Engineer: The target is the cell division protein DivIVA from Aeromicrobium: MTTVPTPLFSMVRWREGYKAEEVDVFLAEVQRALAGRLPDHALAERIRSAVFTPVRLRPGYDMQQVDDHLDELHLLASQGHPRT

The starting binder is this nanobody: DVQLVESGGGLVQAGGSLRLSCAASGFTGGFTILYWGRQAPGKGREWVSGILLSNGLTAYASSVKGRFTISRDNAKNTLYLQMNNLKPEDTALYYCARVRISEHRGDNIYWGQGTQVTVSS

Where do they meet?

Analyst: Mostly along helices of the target. Numbering each chain sequentially, binder CDR1, CDR2 and framework residues cover target D71, E72, H74, L75, S78 and Q79. CDR3 lies against target R48, and its R105 forms salt bridges with target D67 and D71. These structures and all binding effects, however plausible, are predictions rather than measurements.

Engineer: With that design as the template, take A59Q+I109Y. Binder A59 rests on target L75 and Q79, and I109 on target R48. In the model, does this tighten or loosen the complex?

Analyst: It loosens the modelled complex, leaving no reliable pose. Either larger side chain may crowd its neighbours, so the template stays.

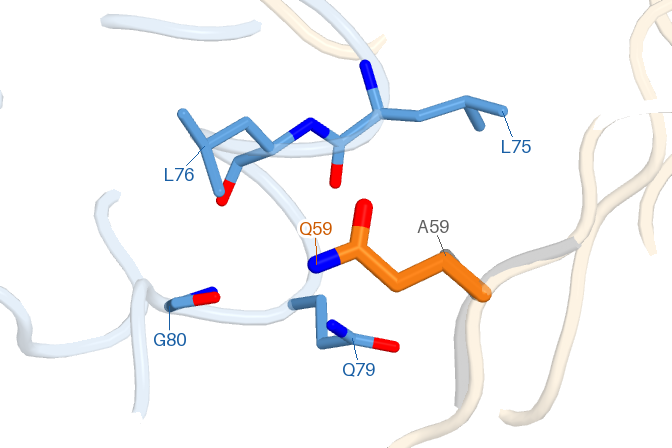
A59Q near target L75 and Q79, with the old side chain gray, the new one orange and target residues blue. Dashes in these pictures mark polar contacts in a single prediction; only those that persist from model to model count as bonds in the text.

Engineer: Binder L52 lies against target D71, E72 and L75, while G106 grazes target A50 and V51. Rate L52D+G106R as positive, negative or null for affinity.

Analyst: Negative, by prediction, with no dependable pose. Aspartate beside two target acids probably invites repulsion, though G106R may contribute.

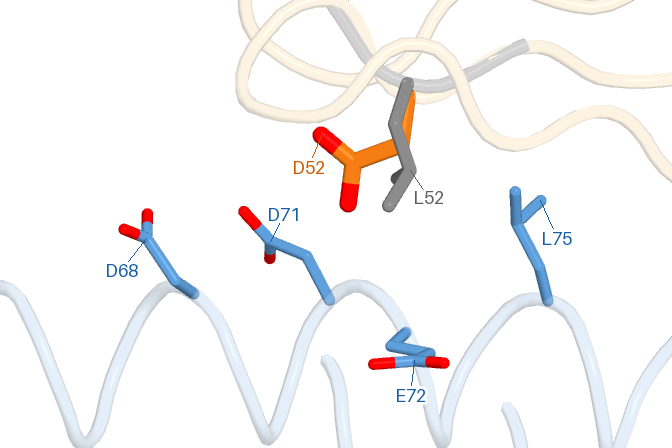
L52D with target D68, D71, E72 and L75.

Engineer: In CDR3, H104 skims target V51 and I109 leans on target R48. Is H104Y+I109D a stronger binder than the template, or a weaker one?

Analyst: A weaker one is predicted, and its placement is uncertain. Aspartate could pair with arginine, but perhaps cannot replace isoleucine's nonpolar packing. Neither change is isolated.

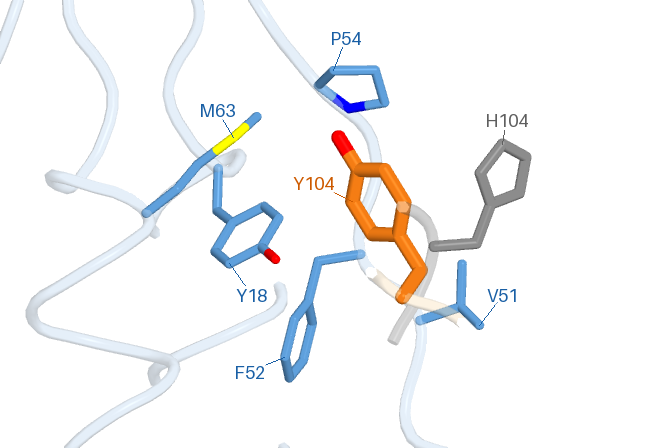
H104Y with target Y18, V51, F52, P54 and M63.

Engineer: V99 in CDR3 also contacts target R48. Should V99D go into affinity maturation?

Analyst: No; it is predicted to undermine binding, and no convincing complex forms. Removing water from a charge at the loop's base may cost more than the nearby arginine repays.

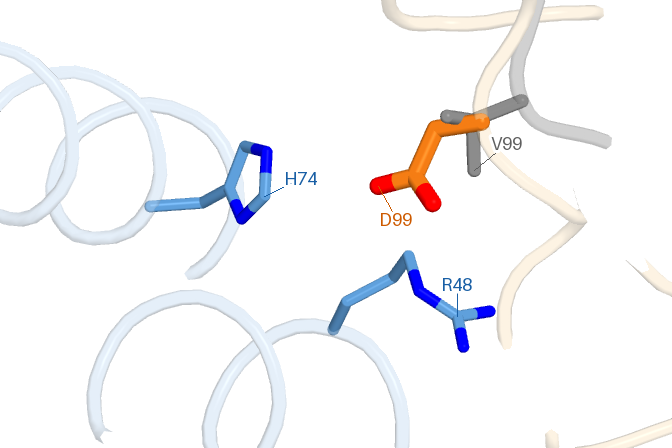
V99D with target R48 and H74.

Engineer: L57 in CDR2 brushes target E72 and L75, and binder I109 meets target R48. Does L57Y+I109T tighten or loosen the complex?

Analyst: It loosens the computed complex, with no trustworthy contacts to explain why. Every mutant so far that replaces I109 loses ground, hinting that its packing helps this template, but each carries another change.

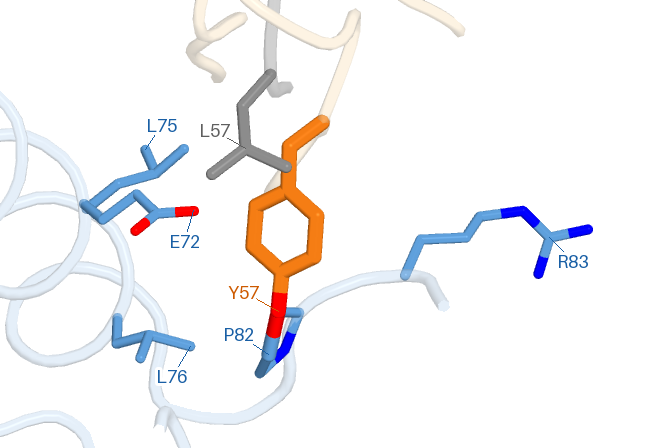
L57Y with target E72, L75 and L76.

Engineer: In CDR3, E103 has no stable target contact, and D107 only just reaches target R48. How does E103A+D107W rate for affinity?

Analyst: Positive, by prediction, and this mutant becomes the template. The pose shifts. Binder A103 nestles against target Y18, V51 and F52, and its backbone hydrogen-bonds to Y18, D67 and the backbone of F52. Binder W107 packs against target R48.

Elsewhere, binder Y35 gains a hydrogen bond to target H74, L57 reaches target L76, and Y60 pairs backbones with target G80. Binder W47 loses target Q79, and R105 loses target I47 and F52. Shedding two acids may let CDR3 settle near an acidic helix, though the changes share the credit.

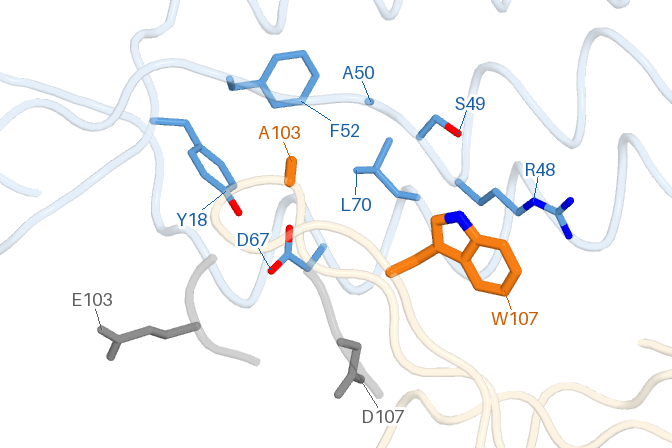
E103A+D107W with target Y18, R48, F52 and D67.

Engineer: Binder A103 now sits against target Y18, V51 and F52. Is A103L stronger or weaker than the template?

Analyst: Much weaker in the prediction, without a credible pose. Leucine probably needs too much room for the backbone to stay within hydrogen-bonding reach.

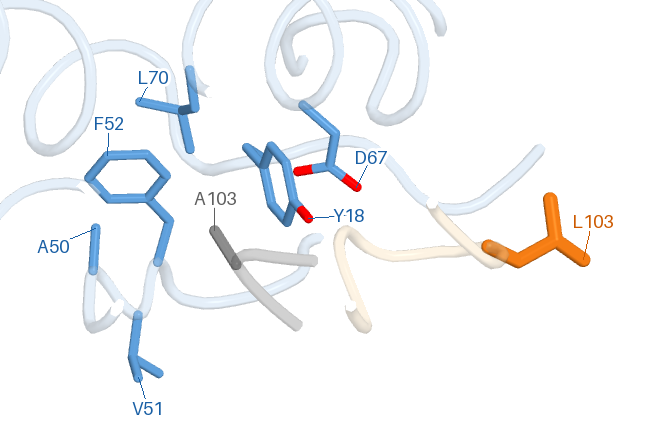
A103L with target Y18, V51, F52 and D67.

Engineer: L52 in CDR2 contacts target E72 in this template. Should L52Y go forward?

Analyst: No; it is expected to undermine binding severely, and the binder finds no settled position. A longer, rigid ring may not fit against the helix.

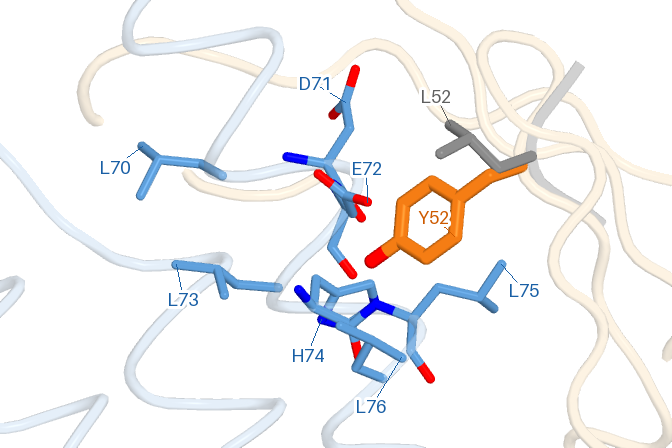
L52Y with target D71, E72 and L75.

Engineer: Binder A103 adjoins target Y18 and F52. Its neighbour H104 touches target Y18, P54 and M63, with a backbone hydrogen bond to Y18. Does A103I+H104Y tighten or loosen the complex?

Analyst: It greatly loosens the modelled complex, and no contacts can be trusted. Crowding at 103 would fit the leucine result, though tyrosine may add to the damage.

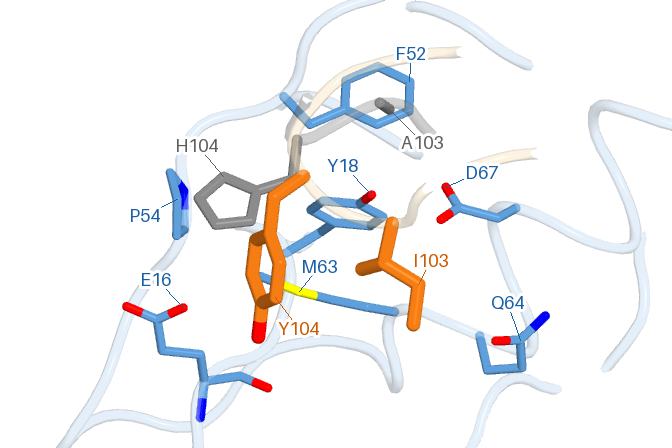
A103I+H104Y with target Y18, F52, P54, M63 and D67.

Engineer: Binder A103 bonds through its backbone to target Y18, F52 and D67, and W107 covers target R48. Rate A103I+W107S.

Analyst: Negative, the model suggests. In a shifted pose, I103 merely grazes target Y18 and those backbone bonds are gone, while S107 hydrogen-bonds to target R48. Binder W47 and I109 regain target Q79 and R48 respectively, but binder L57, Y60 and I101 lose target L76, G80 and L70. Isoleucine plausibly pushes the loop out of its seat.

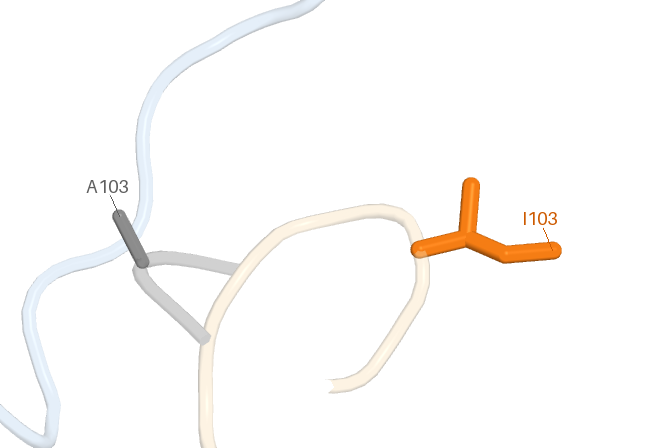
Close-up of A103I in the binder.

Engineer: Binder H104 lies across target Y18, P54 and M63. Which describes H104R, a stronger binder or a weaker one?

Analyst: A stronger one, as predicted, so it becomes the template. R104 keeps that packing and the backbone bond to target Y18, and adds a salt bridge with target E16. Binder W47 also recovers target Q79. Arginine's long stem apparently preserves the packing while delivering a positive charge to the acid.

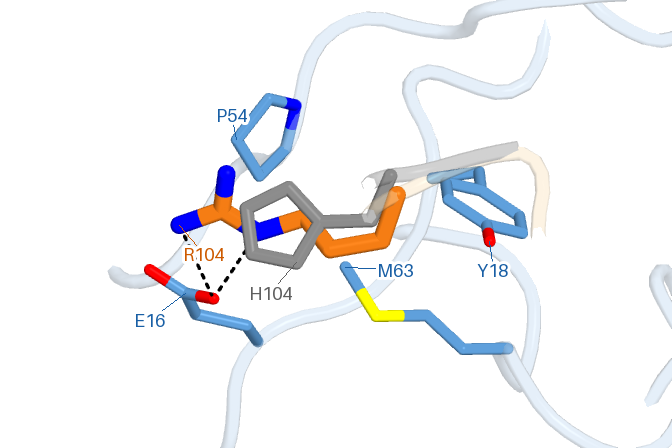
H104R with target E16, Y18, P54 and M63.

Engineer: T32 in CDR1 hydrogen-bonds to target D71, and G50 in CDR2 lightly touches target L75. Should T32R+G50W go into maturation?

Analyst: No; predicted binding falls sharply, with no reliable pose. Arginine could complement the acid, but either bulky replacement may hold the binder off the helix.

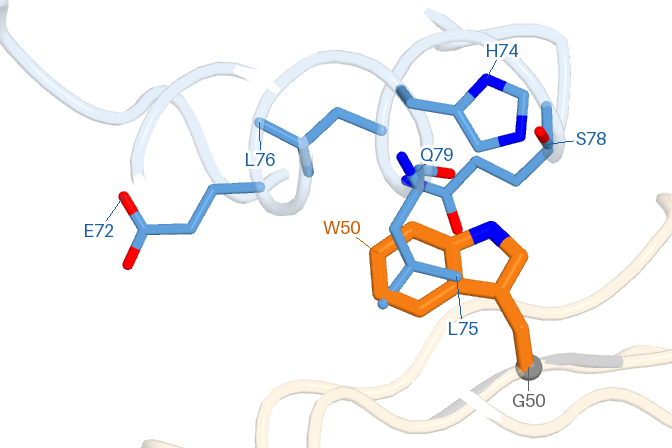
G50W with target H74, L75, S78 and Q79.

Engineer: Binder A103 fits against target Y18 and F52, and R104 pairs with target E16. Does A103T+R104E tighten or loosen the complex?

Analyst: It loosens the computed complex greatly, leaving the pose unresolved. Glutamate would face an acid in place of a salt bridge, and branched threonine may crowd the backbone bonds.

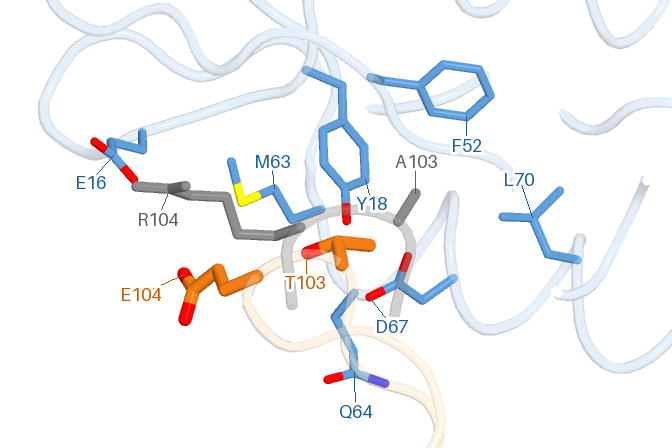
A103T+R104E with target E16, Y18, F52 and D67.

Engineer: With binder A103 against target Y18 and F52, and W107 against target R48, how does A103F+W107Y rate?

Analyst: Strongly negative for predicted affinity, with no clear docking. Position 107 stays aromatic, so phenylalanine is the likelier culprit, consistent with the other enlargements of A103.

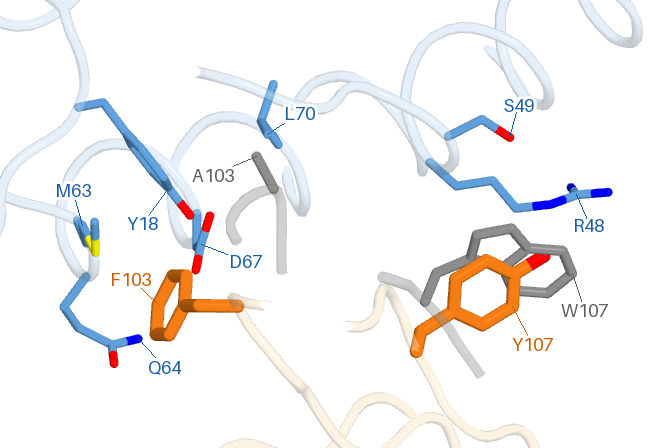
A103F+W107Y with target Y18, R48, D67 and L70.

Engineer: Binder T32 makes its hydrogen bond to target D71. Is T32Y alone stronger or weaker than the template?

Analyst: Far weaker in the model, and no pose is convincing. Tyrosine keeps a hydroxyl but carries it much farther out, probably overshooting the acid.

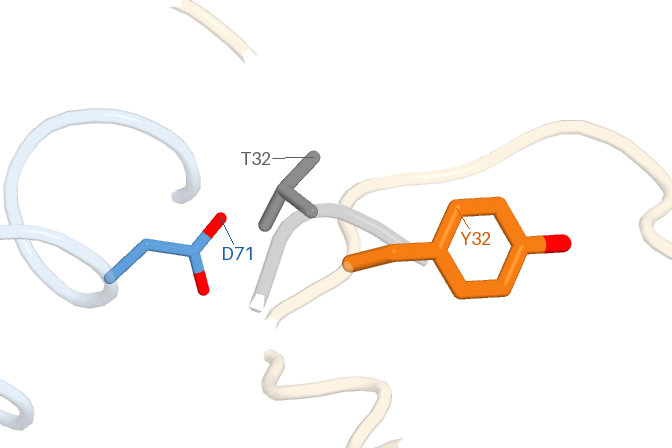
T32Y with target D71.

Engineer: I33 in CDR1 rests on target D71 and H74, while binder G50 skims target L75. Should I33D+G50S go forward?

Analyst: No; it is predicted to damage binding badly, leaving no dependable contacts. Aspartate likely trades nonpolar packing for repulsion from target D71, though serine's share is unknown.

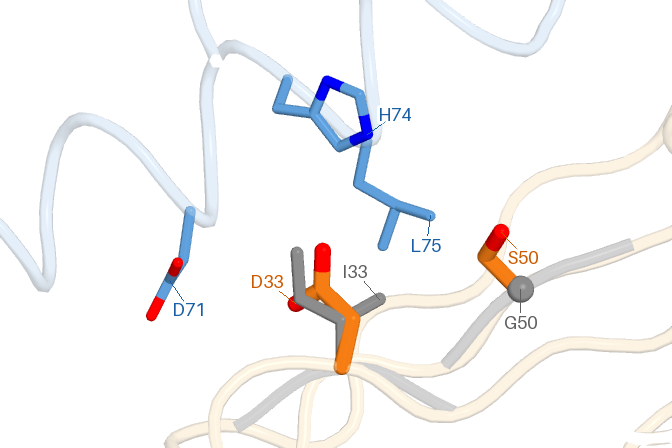
I33D+G50S with target D71, H74 and L75.

Engineer: Binder A59 meets target L75 and Q79. R104 bridges to target E16 and lies on Y18, P54 and M63. Does A59E+R104N tighten or loosen the complex?

Analyst: It loosens the modelled complex severely, with no definite pose. Asparagine lacks arginine's reach and charge, and glutamate may sit poorly against leucine. Either could be responsible.

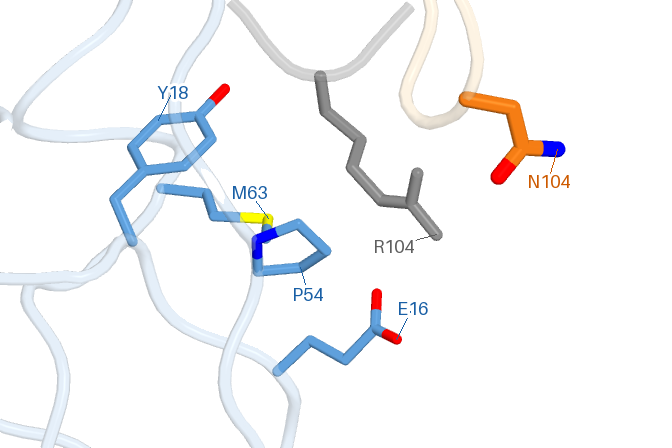
R104N with target E16, Y18, P54 and M63.

Engineer: In CDR2, G50 scarcely reaches target L75, and L52 contacts target D71 and E72. Rate G50R+L52Y.

Analyst: Strongly negative, by prediction, without a credible pose. L52Y already does comparable harm alone, so this says little about arginine except that it offers no rescue.

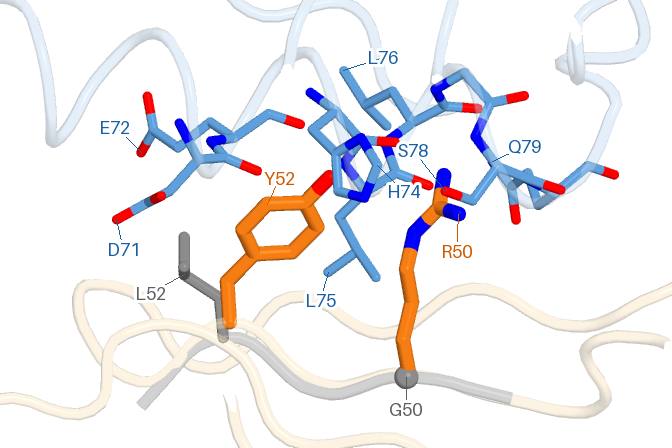
G50R+L52Y with target D71, E72, H74 and L75.

Engineer: Binder T32 hydrogen-bonds to target D71, and V99 now has no lasting target contact. Is T32N+V99A a stronger binder or a weaker one?

Analyst: A stronger one in the prediction, and both changes are kept. N32 retains the hydrogen bond and also packs against target D71, while A99 still makes no steady contact. Binder Y35, W47 and L52 all gain packing with target L75. Asparagine may fit the acid better, or alanine may let the binder settle closer; this mutant cannot separate the two.

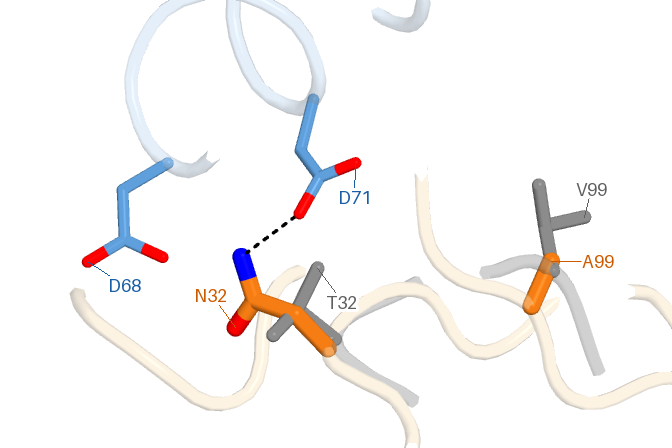
T32N+V99A with target D68 and D71.

Engineer: Which design is best overall?

Analyst: The one carrying T32N+V99A+E103A+H104R+D107W, predicted to bind far better than the start, with a confidently modelled interface: DVQLVESGGGLVQAGGSLRLSCAASGFTGGFNILYWGRQAPGKGREWVSGILLSNGLTAYASSVKGRFTISRDNAKNTLYLQMNNLKPEDTALYYCARARISARRGWNIYWGQGTQVTVSS

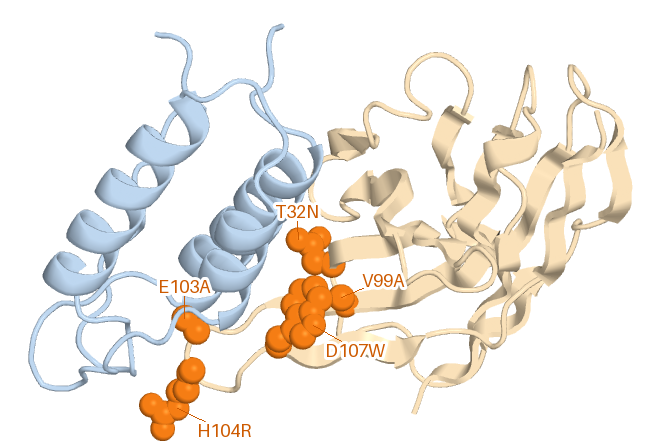
The whole final complex, with the target pale blue, the binder pale orange and side chains that differ from the start as orange spheres.

Engineer: What does this target want from a binder?

Analyst: The predictions favor positive charges and hydrogen-bond donors facing its acids. Binder R104 pairs with target E16, R100 with target D68 and D71, and N32 bonds to target D71. Binder R105, prominent at the start, is no longer among the main contacts.

They also favor a close-fitting CDR3. A small residue at 103 appears to let the backbone bond to target Y18, F52 and D67. Nonpolar I101 packs among target I47, R48, L70, D71 and H74, and aromatic W107 covers target R48 and H74, although its benefit is never isolated. Along the helix from target D71 to Q79, binder I33, Y35, W47, L52, L57 and A59 supply a largely hydrophobic face centred on target L75.

They disfavor bulk at binder 32, 52 and 103, and aspartate at 99. From paired changes, and so less certainly, they also argue against replacing G50 or placing acids at 33, 52, 59 or 104.